The site on Cas2, a CRISPR-associated endoribonuclease from Thermoactinomycetaceae, posed a problem of mixed chemistry. Its strands presented aliphatic and aromatic side chains with charged groups among and beside them, so a helical minibinder had to cover nonpolar surface without stranding those charges. All structures were computed, and the binding changes came from a model's assessment of each variant's interface, with nothing measured.

Target sequence: MYVVGVYDINVKRVAKVKKIFQRYMFWMQNSTFEGSLTQAQLRELKNALKLVTNPKEDHIIFYIIRNEDVVKKEVIGDHHQDPSNIL

Starting binder, 78 residues: QLEALIRRAVRLLVNHPDEAEAAAEEFARRVGEKDRKKVESRFRKALKAKRSGASADEFLEDLVYFMYALRKAIKAAQ

Here is the predicted structure of the unmutated complex.
């Protein structure tokens, strides 16, 4: 499946988050990554990110295309926010 | 190489939308004739969203559709 990840992470945690994304995906610009992942790899990525983020302060949005030409969103964090870091 | 092209296209749409028409020719050279219309259509949709002041979420969703179409078309041309 094709995945784009956008994050807004507190500066004290952002370096760890970037390193975790880099294990699975390619950096685009700002806090945005893209890549092709299996379902198992996406689960691994999300679990690793949850271990190092604070859901009250940190937000991650995944835009996912599986086998259809349809984007689905999946979110880590307590608040829904528009992504600002690619823009 | 593929990731670099996608990254360049995204940076152009985000940072220099008024130069987008010239960039379409560069992307067209990377894709086969069969896929060119779909790639251009997705590029123009993302560009329209950016220029019309659409929400960041709407623009990013259109951008992801473009990135996916471009990625597939380039792989098919190889």
């Amino acid at each position: 499946m094709y995945v784009v990840g956008v994050y807004d992470i507190n500066v004290k945690r952002v370096a760890k988050v970037k390193k975790i994304f880099q294990r699975y995906m390619f950096w685009m610009q700002n806090s945005t990554f893209e890549g092709s992942l299996t379902q198992a790899q996406l689960r691994e990525l999300k679990n690793a990110l949850k271990l190092v983020t604070n859901p009250k302060e940190d937000h991650i949005i995944f835009y996912i295309i599986r086998n259809e030409d349809v984007v689905k969103k999946e979110v880590i964090g307590d608040h829904h926010q528009d992504p600002s870091n690619i823009l | 190489q593929l990731e670099a092209l996608i990254r360049r296209a995204v940076r152009l749409l985000v940072n220099h939308p008024d130069e987008a028409e010239a960039a379409a020719e560069e992307f067209a050279r990377r894709v086969g004739e069969k896929d060119r219309k779909k790639v251009e259509s997705r590029f123009r949709k993302a560009l329209k969203a950016k220029r019309s002041g659409a929400s960041a979420d709407e623009f990013l969703e259109d951008l992801v559709y473009f990135m996916y179409a471009l990625r597939k078309a380039i792989k098919a041309a190889q």

In the starting model, binder helix 4 laid Leu60, Val64, Met67 and Tyr68 across a target surface that included Tyr2, Val4, Val6, Tyr63 and Ile65. Binder Asp57 and Arg71 formed salt bridges with target Lys73 and Glu34, respectively, while helix 1 reached target Phe26, Met28 and Leu87. Each trial edited the binder and was compared with the baseline, the best design up to that point.

Trial 1, R11K+Y68W, was predicted to leave binding about the same. Binder Trp68 kept the tyrosine's contacts with target Tyr2 and Ile65 and added a hydrogen bond to Asp69. On helix 1, Lys11 was as peripheral as the arginine had been. Either aromatic ring seemed adequate at position 68, and the starting design remained the baseline.

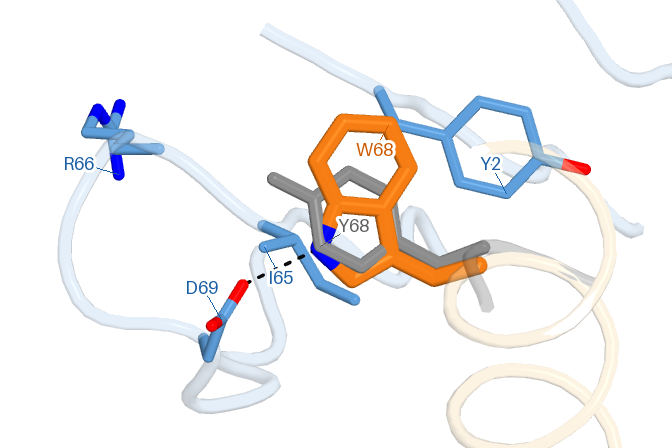
Y68W beside target Tyr2, Ile65 and Asp69, with the old side chain in gray, the new one in orange and target residues in blue. These views use one predicted model apiece and draw its polar contacts as dashes; only those that persist from model to model count as bonds in the text.

In trial 2, K50R+F59Y+M67F made no appreciable difference to predicted binding, although the binder took a different pose. Its Phe67 met target Ile65, whereas the methionine had spanned Tyr2, Val4, Met28 and Glu34. Binder Tyr59 left target Leu87 to hydrogen-bond with Asn30, and Arg50 stayed marginal. The shift made these side chains hard to judge individually, and none was kept.

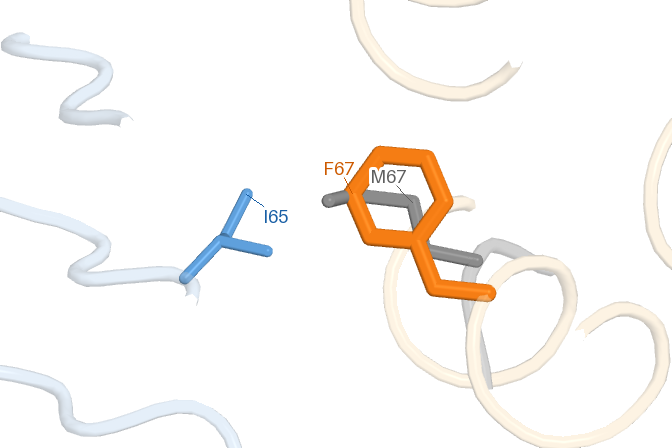
M67F near target Ile65, with the old binder laid onto the new pose.

E61F+L63F+V64I, in trial 3, was predicted to weaken binding. On helix 4, Phe61 and Phe63 gained contact with target Val71 and Met28, respectively, and Ile64 kept the valine's partners. However, binder Arg7, Leu60 and Met67 each lost a nonpolar contact. Three enlarged side chains may have kept the helix from seating closely, and the edits were dropped.

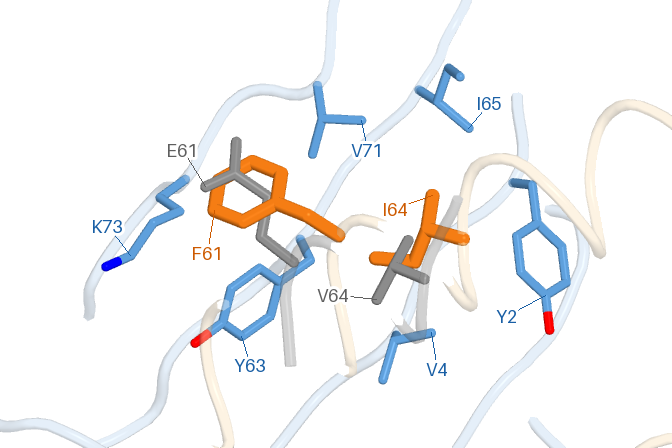
V64I and E61F near target Val4, Tyr63, Ile65 and Val71.

Trial 4 introduced A56F+L60M, which was predicted to strengthen binding. Binder Ala56 had touched only target Pro83, but the phenylalanine also reached Val6, Asp82 and Leu87. One turn along helix 4, Met60 retained target Tyr63 and added Leu87, giving up Val6, Pro83 and Ile86. The ring and the flexible methionine plausibly shared this largely nonpolar patch more effectively, though neither was tested alone. Both entered the baseline.

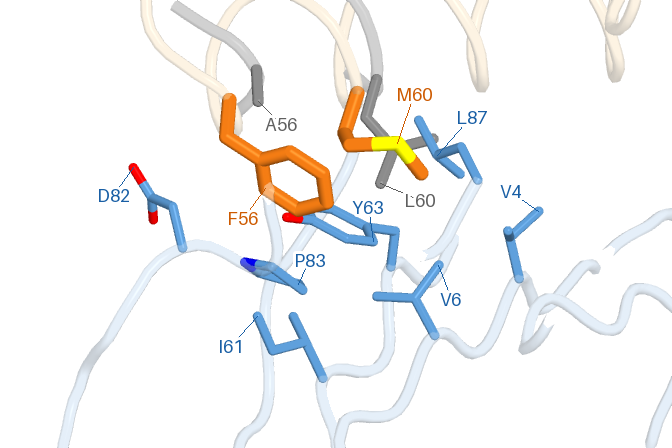
A56F and L60M among target Val6, Tyr63, Asp82, Pro83 and Leu87.

Predicted binding held steady with V14I+Y65F in trial 5. Binder Phe65 lost the tyrosine's hydrogen bonds to the backbone of target Asp69 and Val71, but extended its contacts to Ile65 and Glu68. On helix 1, Ile14 lost touch with target Leu87, while binder Arg11 and Asn15 gained hydrogen bonds. Gains and losses apparently balanced, and the baseline stood.

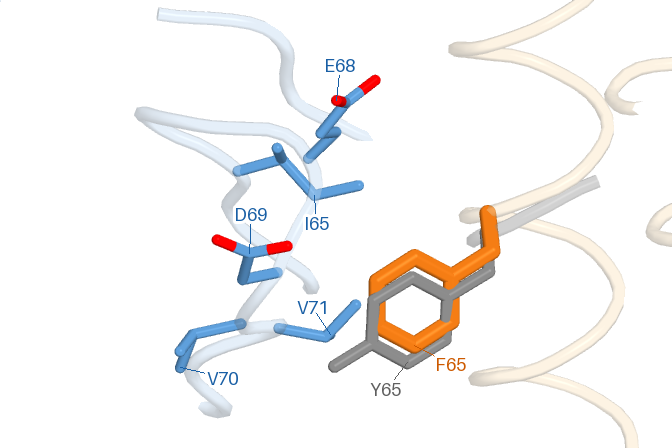
Y65F beside target Ile65, Glu68, Asp69, Val70 and Val71.

Trial 6, R7K+Y65R, was predicted neither to strengthen nor to weaken binding. Binder Lys7 reproduced the arginine's hydrogen bond to the target Trp27 backbone and its contact with Met28. Binder Arg65 kept a backbone hydrogen bond to target Asp69 and lay against Val71. Long basic side chains, combining a nonpolar stem with a donor tip, seemed acceptable at both positions. The pair was not adopted.

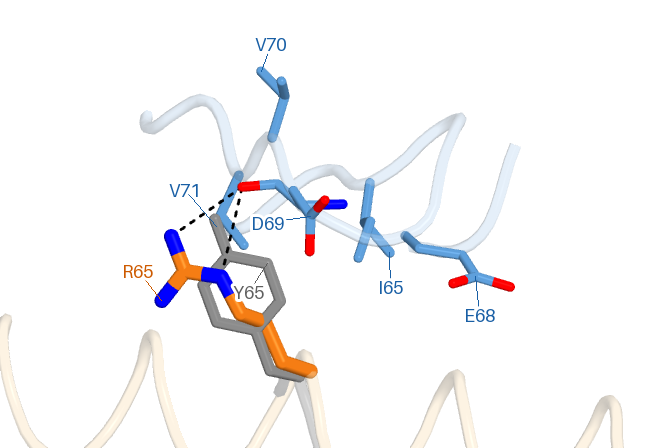
Y65R beside target Asp69, Val70 and Val71.

With N15L+F59Y+R71Y, trial 7 was predicted to weaken binding sharply, and the model could not place the binder reliably. Binder Arg71 had rested on target Tyr2 and paired with Glu34, a salt bridge that tyrosine cannot make. The other edits replaced a polar residue near target Gln29 and added a hydroxyl to a ring touching Leu87. Losing the charge was a plausible but unisolated cause, and all three were discarded.

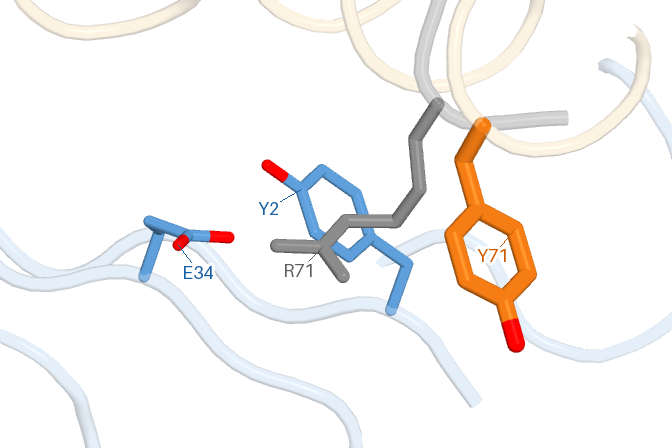
R71Y near target Tyr2 and Glu34, with the variant laid onto the earlier design's pose.

Trial 8, E3L+V14G, brought a large predicted weakening and no dependable pose. Binder Glu3 had only grazed target Phe26 and Glu34, whereas Val14 had rested against Leu87. Glycine removes that side chain and tends to destabilize helices, which may have mattered, although E3L could also have contributed. Neither was kept.

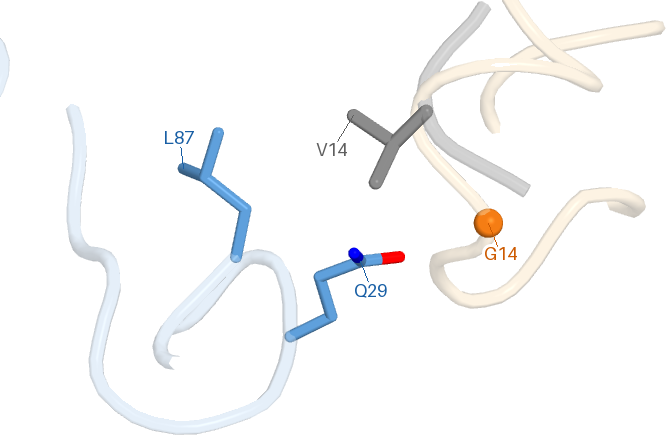
V14G near target Gln29 and Leu87, with the variant laid onto the earlier design's pose.

F56Y+D57P+Y65F was predicted to weaken binding in trial 9. Binder Tyr56 retained only target Asp82 among the phenylalanine's partners. Pro57 gave up the aspartate's hydrogen bond to target Tyr63 and its salt bridge with Lys73. Since Phe65 made the same contacts as in trial 5, the cost more likely arose at positions 56 and 57. The baseline was unchanged.

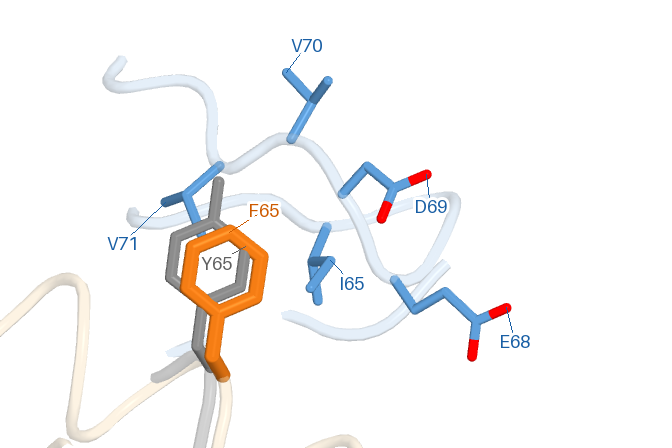
Y65F against target Ile65 and the stretch from Glu68 to Val71.

In trial 10, Q1S+E25R+Y65R was predicted to strengthen binding. Binder positions 1 and 25 had no persistent target contact before or after, and Arg65 engaged target Asp69 and Val71 just as in trial 6. Elsewhere, binder Arg11 and Arg42 gained hydrogen bonds to the backbone of target Met28 and Glu68, respectively, but both had also appeared in trial 5. The contacts did not clearly explain the gain. All three edits were carried forward.

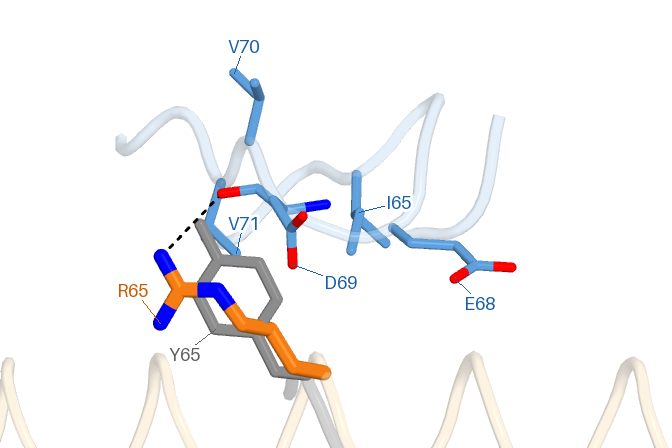
Y65R with target Glu68, Asp69 and Val71.

Trial 11 combined V14L+F59M+E61F and was predicted to weaken binding greatly, leaving the binder's placement uncertain. Binder Val14 and Phe59 had both touched target Leu87, while Glu61 had lain against Tyr63 and Val71. Reshaping both partners of Leu87 while adding a bulky ring may have spoiled the fit, but there were no trustworthy new contacts to check. The edits were set aside.

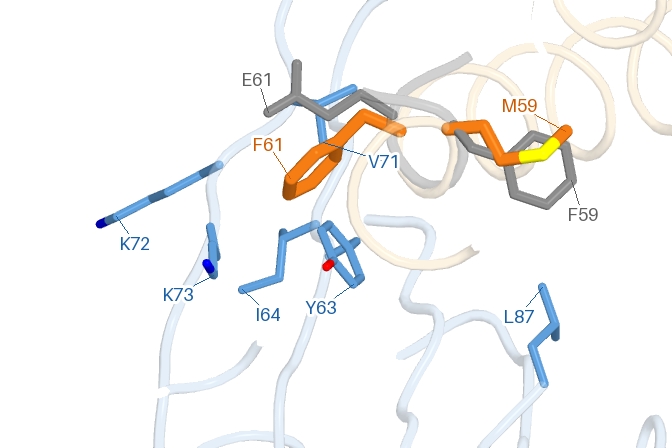
E61F and F59M near target Tyr63, Val71 and Leu87, with the variant laid onto the earlier design's pose.

The single edit I6F, in trial 12, was predicted to strengthen binding substantially. On helix 1, Ile6 had merely brushed target Tyr2, whereas the phenylalanine lay against Met28 and Glu34. Binder Arg7 gained a salt bridge with that glutamate and Arg11 settled against target Met28, although binder Glu3 and Met67 each lost a contact. The ring probably filled space the isoleucine could not reach and helped seat its helix. This variant became the baseline.

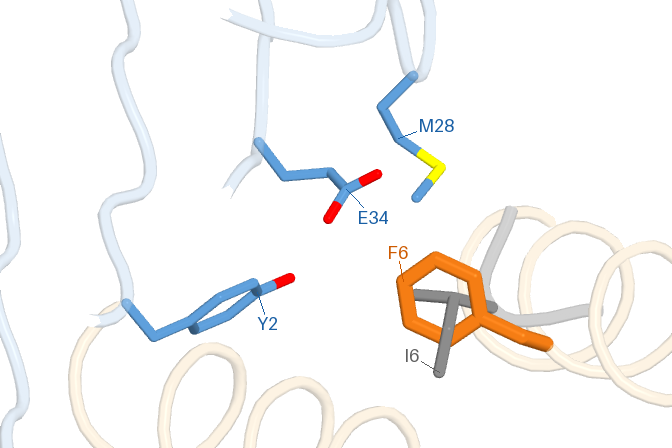
I6F among target Tyr2, Met28 and Glu34.

For R11L+N15Q+M60F, trial 13, the prediction was weaker binding. Binder Leu11 and Gln15 both reached target Leu87, but the earlier hydrogen bonds from those positions to Met28 and Gln29 disappeared. Binder Phe60 spread over target Val4, Val6, Tyr63 and Ile86, while binder Phe56 lost Val6 and Arg7 lost its salt bridge. The added nonpolar contact apparently displaced useful interactions, and the variant was not kept.

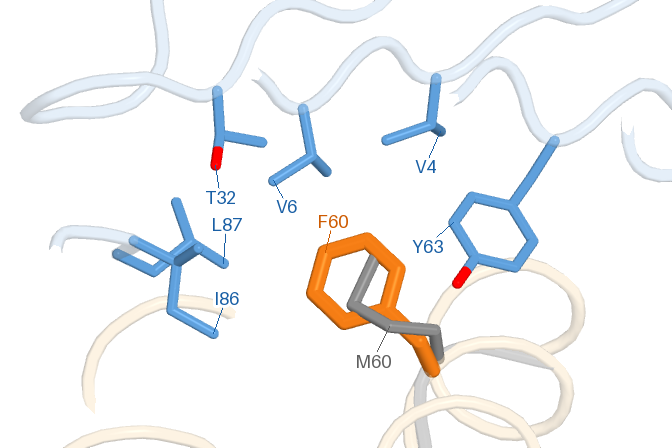
M60F among target Val4, Val6, Tyr63 and Ile86.

Trial 14, R7E+E61A+R65G, was predicted to weaken binding markedly. Binder Glu7 lost the arginine's hydrogen bond to target Trp27 and its salt bridge with Glu34, as expected when an acid replaces a base. Binder Gly65 lost target Asp69 and Val71, though Ala61 still touched the latter. Charge reversal and a glycine within helix 4 were both plausible causes. The baseline stayed in place.

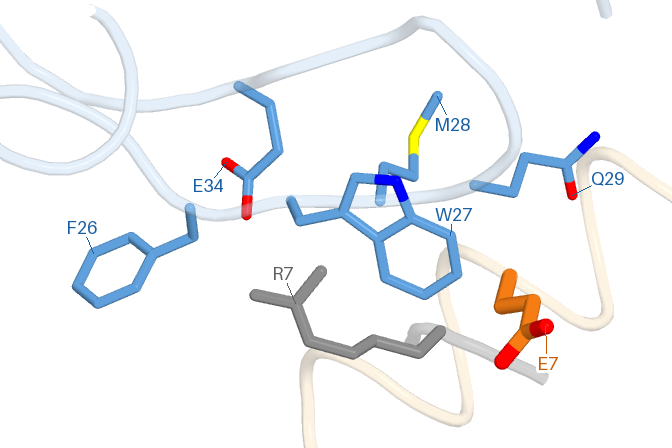
R7E near target Trp27, Met28, Gln29 and Glu34.

A large predicted loss of binding followed F6A+R7Y in trial 15. Binder Ala6 made no lasting target contact, and Tyr7 only skimmed target Met28, without the arginine's bonds to Trp27 and Glu34. Binder Arg11 and Asn15 lost contacts too, suggesting that helix 1 had loosened. This agreed with trial 12, although the two edits' effects could not be separated. Both were dropped.

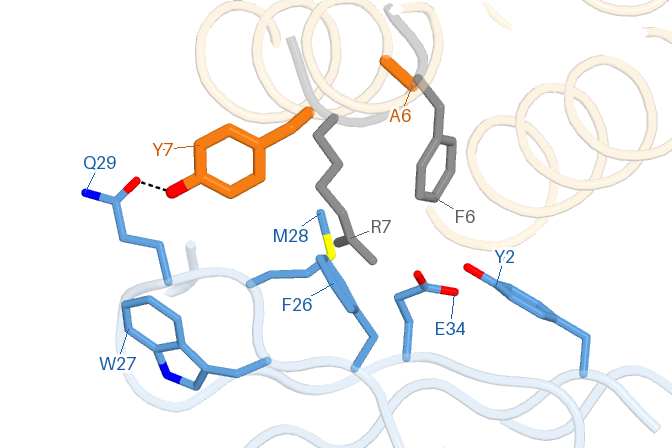
R7Y and F6A near target Trp27, Met28 and Glu34.

Trial 16, R42K+F56K, left predicted binding essentially unchanged. On helix 3, Lys42 preserved the salt bridge with target Asp69. Binder Lys56 touched Leu87 in place of the phenylalanine's target partners Val6, Asp82, Pro83 and Ile86. The ring was evidently dispensable in this background, which cautioned against crediting it alone for trial 4. The baseline was retained.

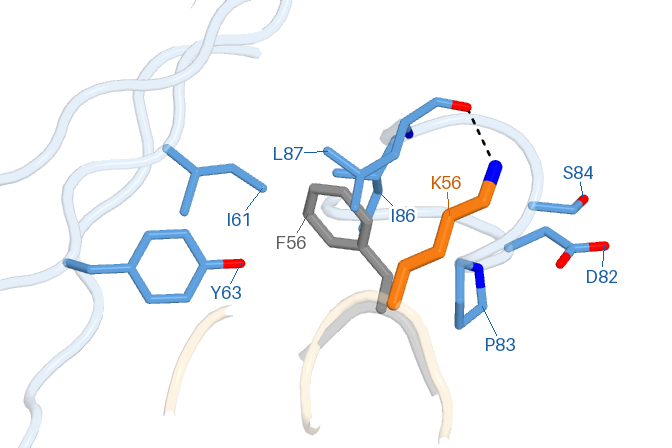
F56K near target Asp82, Pro83, Ile86 and Leu87.

R36A, in trial 17, had no notable effect on predicted binding. Neither side chain at this helix 3 position made sustained contact with the target, so there was probably little to gain or lose. The edit was not carried forward.

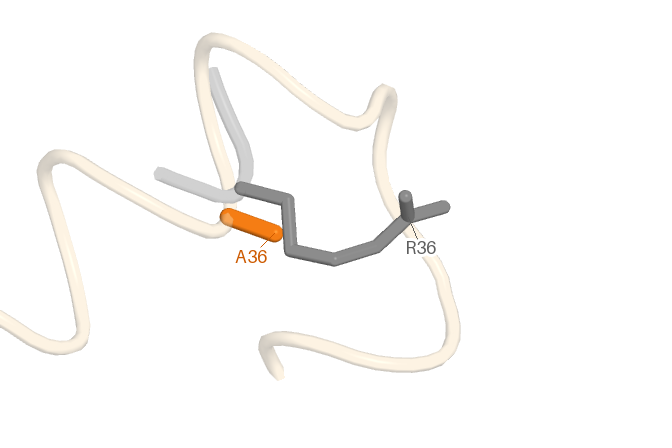
R36A, with no target residue close enough to be drawn.

In trial 18, F6Y+F56V+E61L was predicted to weaken binding. Binder Tyr6 kept the ring's contacts and added hydrogen bonds to target Tyr2 and Glu34, while Leu61 touched Tyr63 as well as Val71. Binder Val56 reached only target Pro83 and Ser84, and neighboring Asp57 no longer lay against Lys73. The new hydrogen bonds may not have repaid those losses or the cost of desolvating a hydroxyl, but no single cause was isolated. The edits were not adopted.

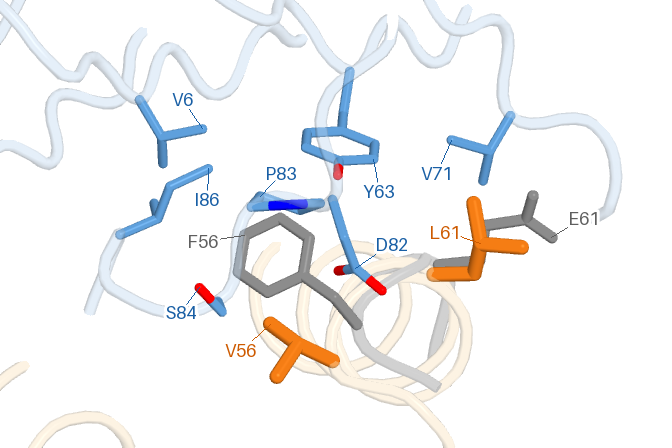
F56V and E61L near target Tyr63, Val71, Pro83 and Ser84.

The best design overall was that of trial 12, carrying Q1S+I6F+E25R+A56F+L60M+Y65R. Its interface was modelled with confidence, and it was predicted to bind much more strongly than the starting design.

Final binder: SLEALFRRAVRLLVNHPDEAEAAAREFARRVGEKDRKKVESRFRKALKAKRSGASFDEFMEDLVRFMYALRKAIKAAQ

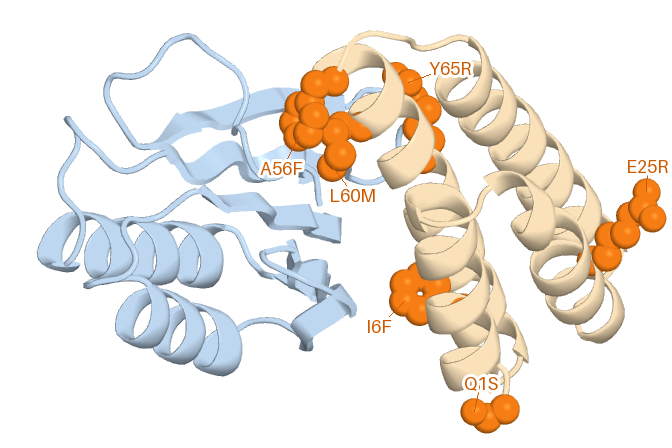
The final complex, with the target in pale blue, the binder in pale orange and side chains that differ from the start as orange spheres.

For this target, the predictions favored an interface shared between helices 1 and 4. The clearest preference was for phenylalanine at binder position 6, against target Met28 and Glu34. A basic residue at position 7 suited the target's Trp27 backbone and Glu34, while binder Arg11 and Asn15 supplied further hydrogen bonds. On helix 4, binder Met60, Val64, Met67 and Tyr68 covered the nonpolar strands, and Phe59 joined Val14 of helix 1 against target Leu87. Around them, binder Asp57, Arg71 and a base at position 42 complemented target Lys73, Glu34 and Asp69, respectively. There was some latitude, with phenylalanine or lysine accepted at binder position 56, tyrosine, phenylalanine or arginine at 65, and either tyrosine or tryptophan at 68.

The predictions disfavored variants that removed the charge pairs at binder positions 7, 57 or 71, put glycine or proline at contacting helical positions, replaced Glu61 with a nonpolar residue, or enlarged several helix 4 side chains at once. These cautions all came from combined edits, so they were less certain than the preference at position 6.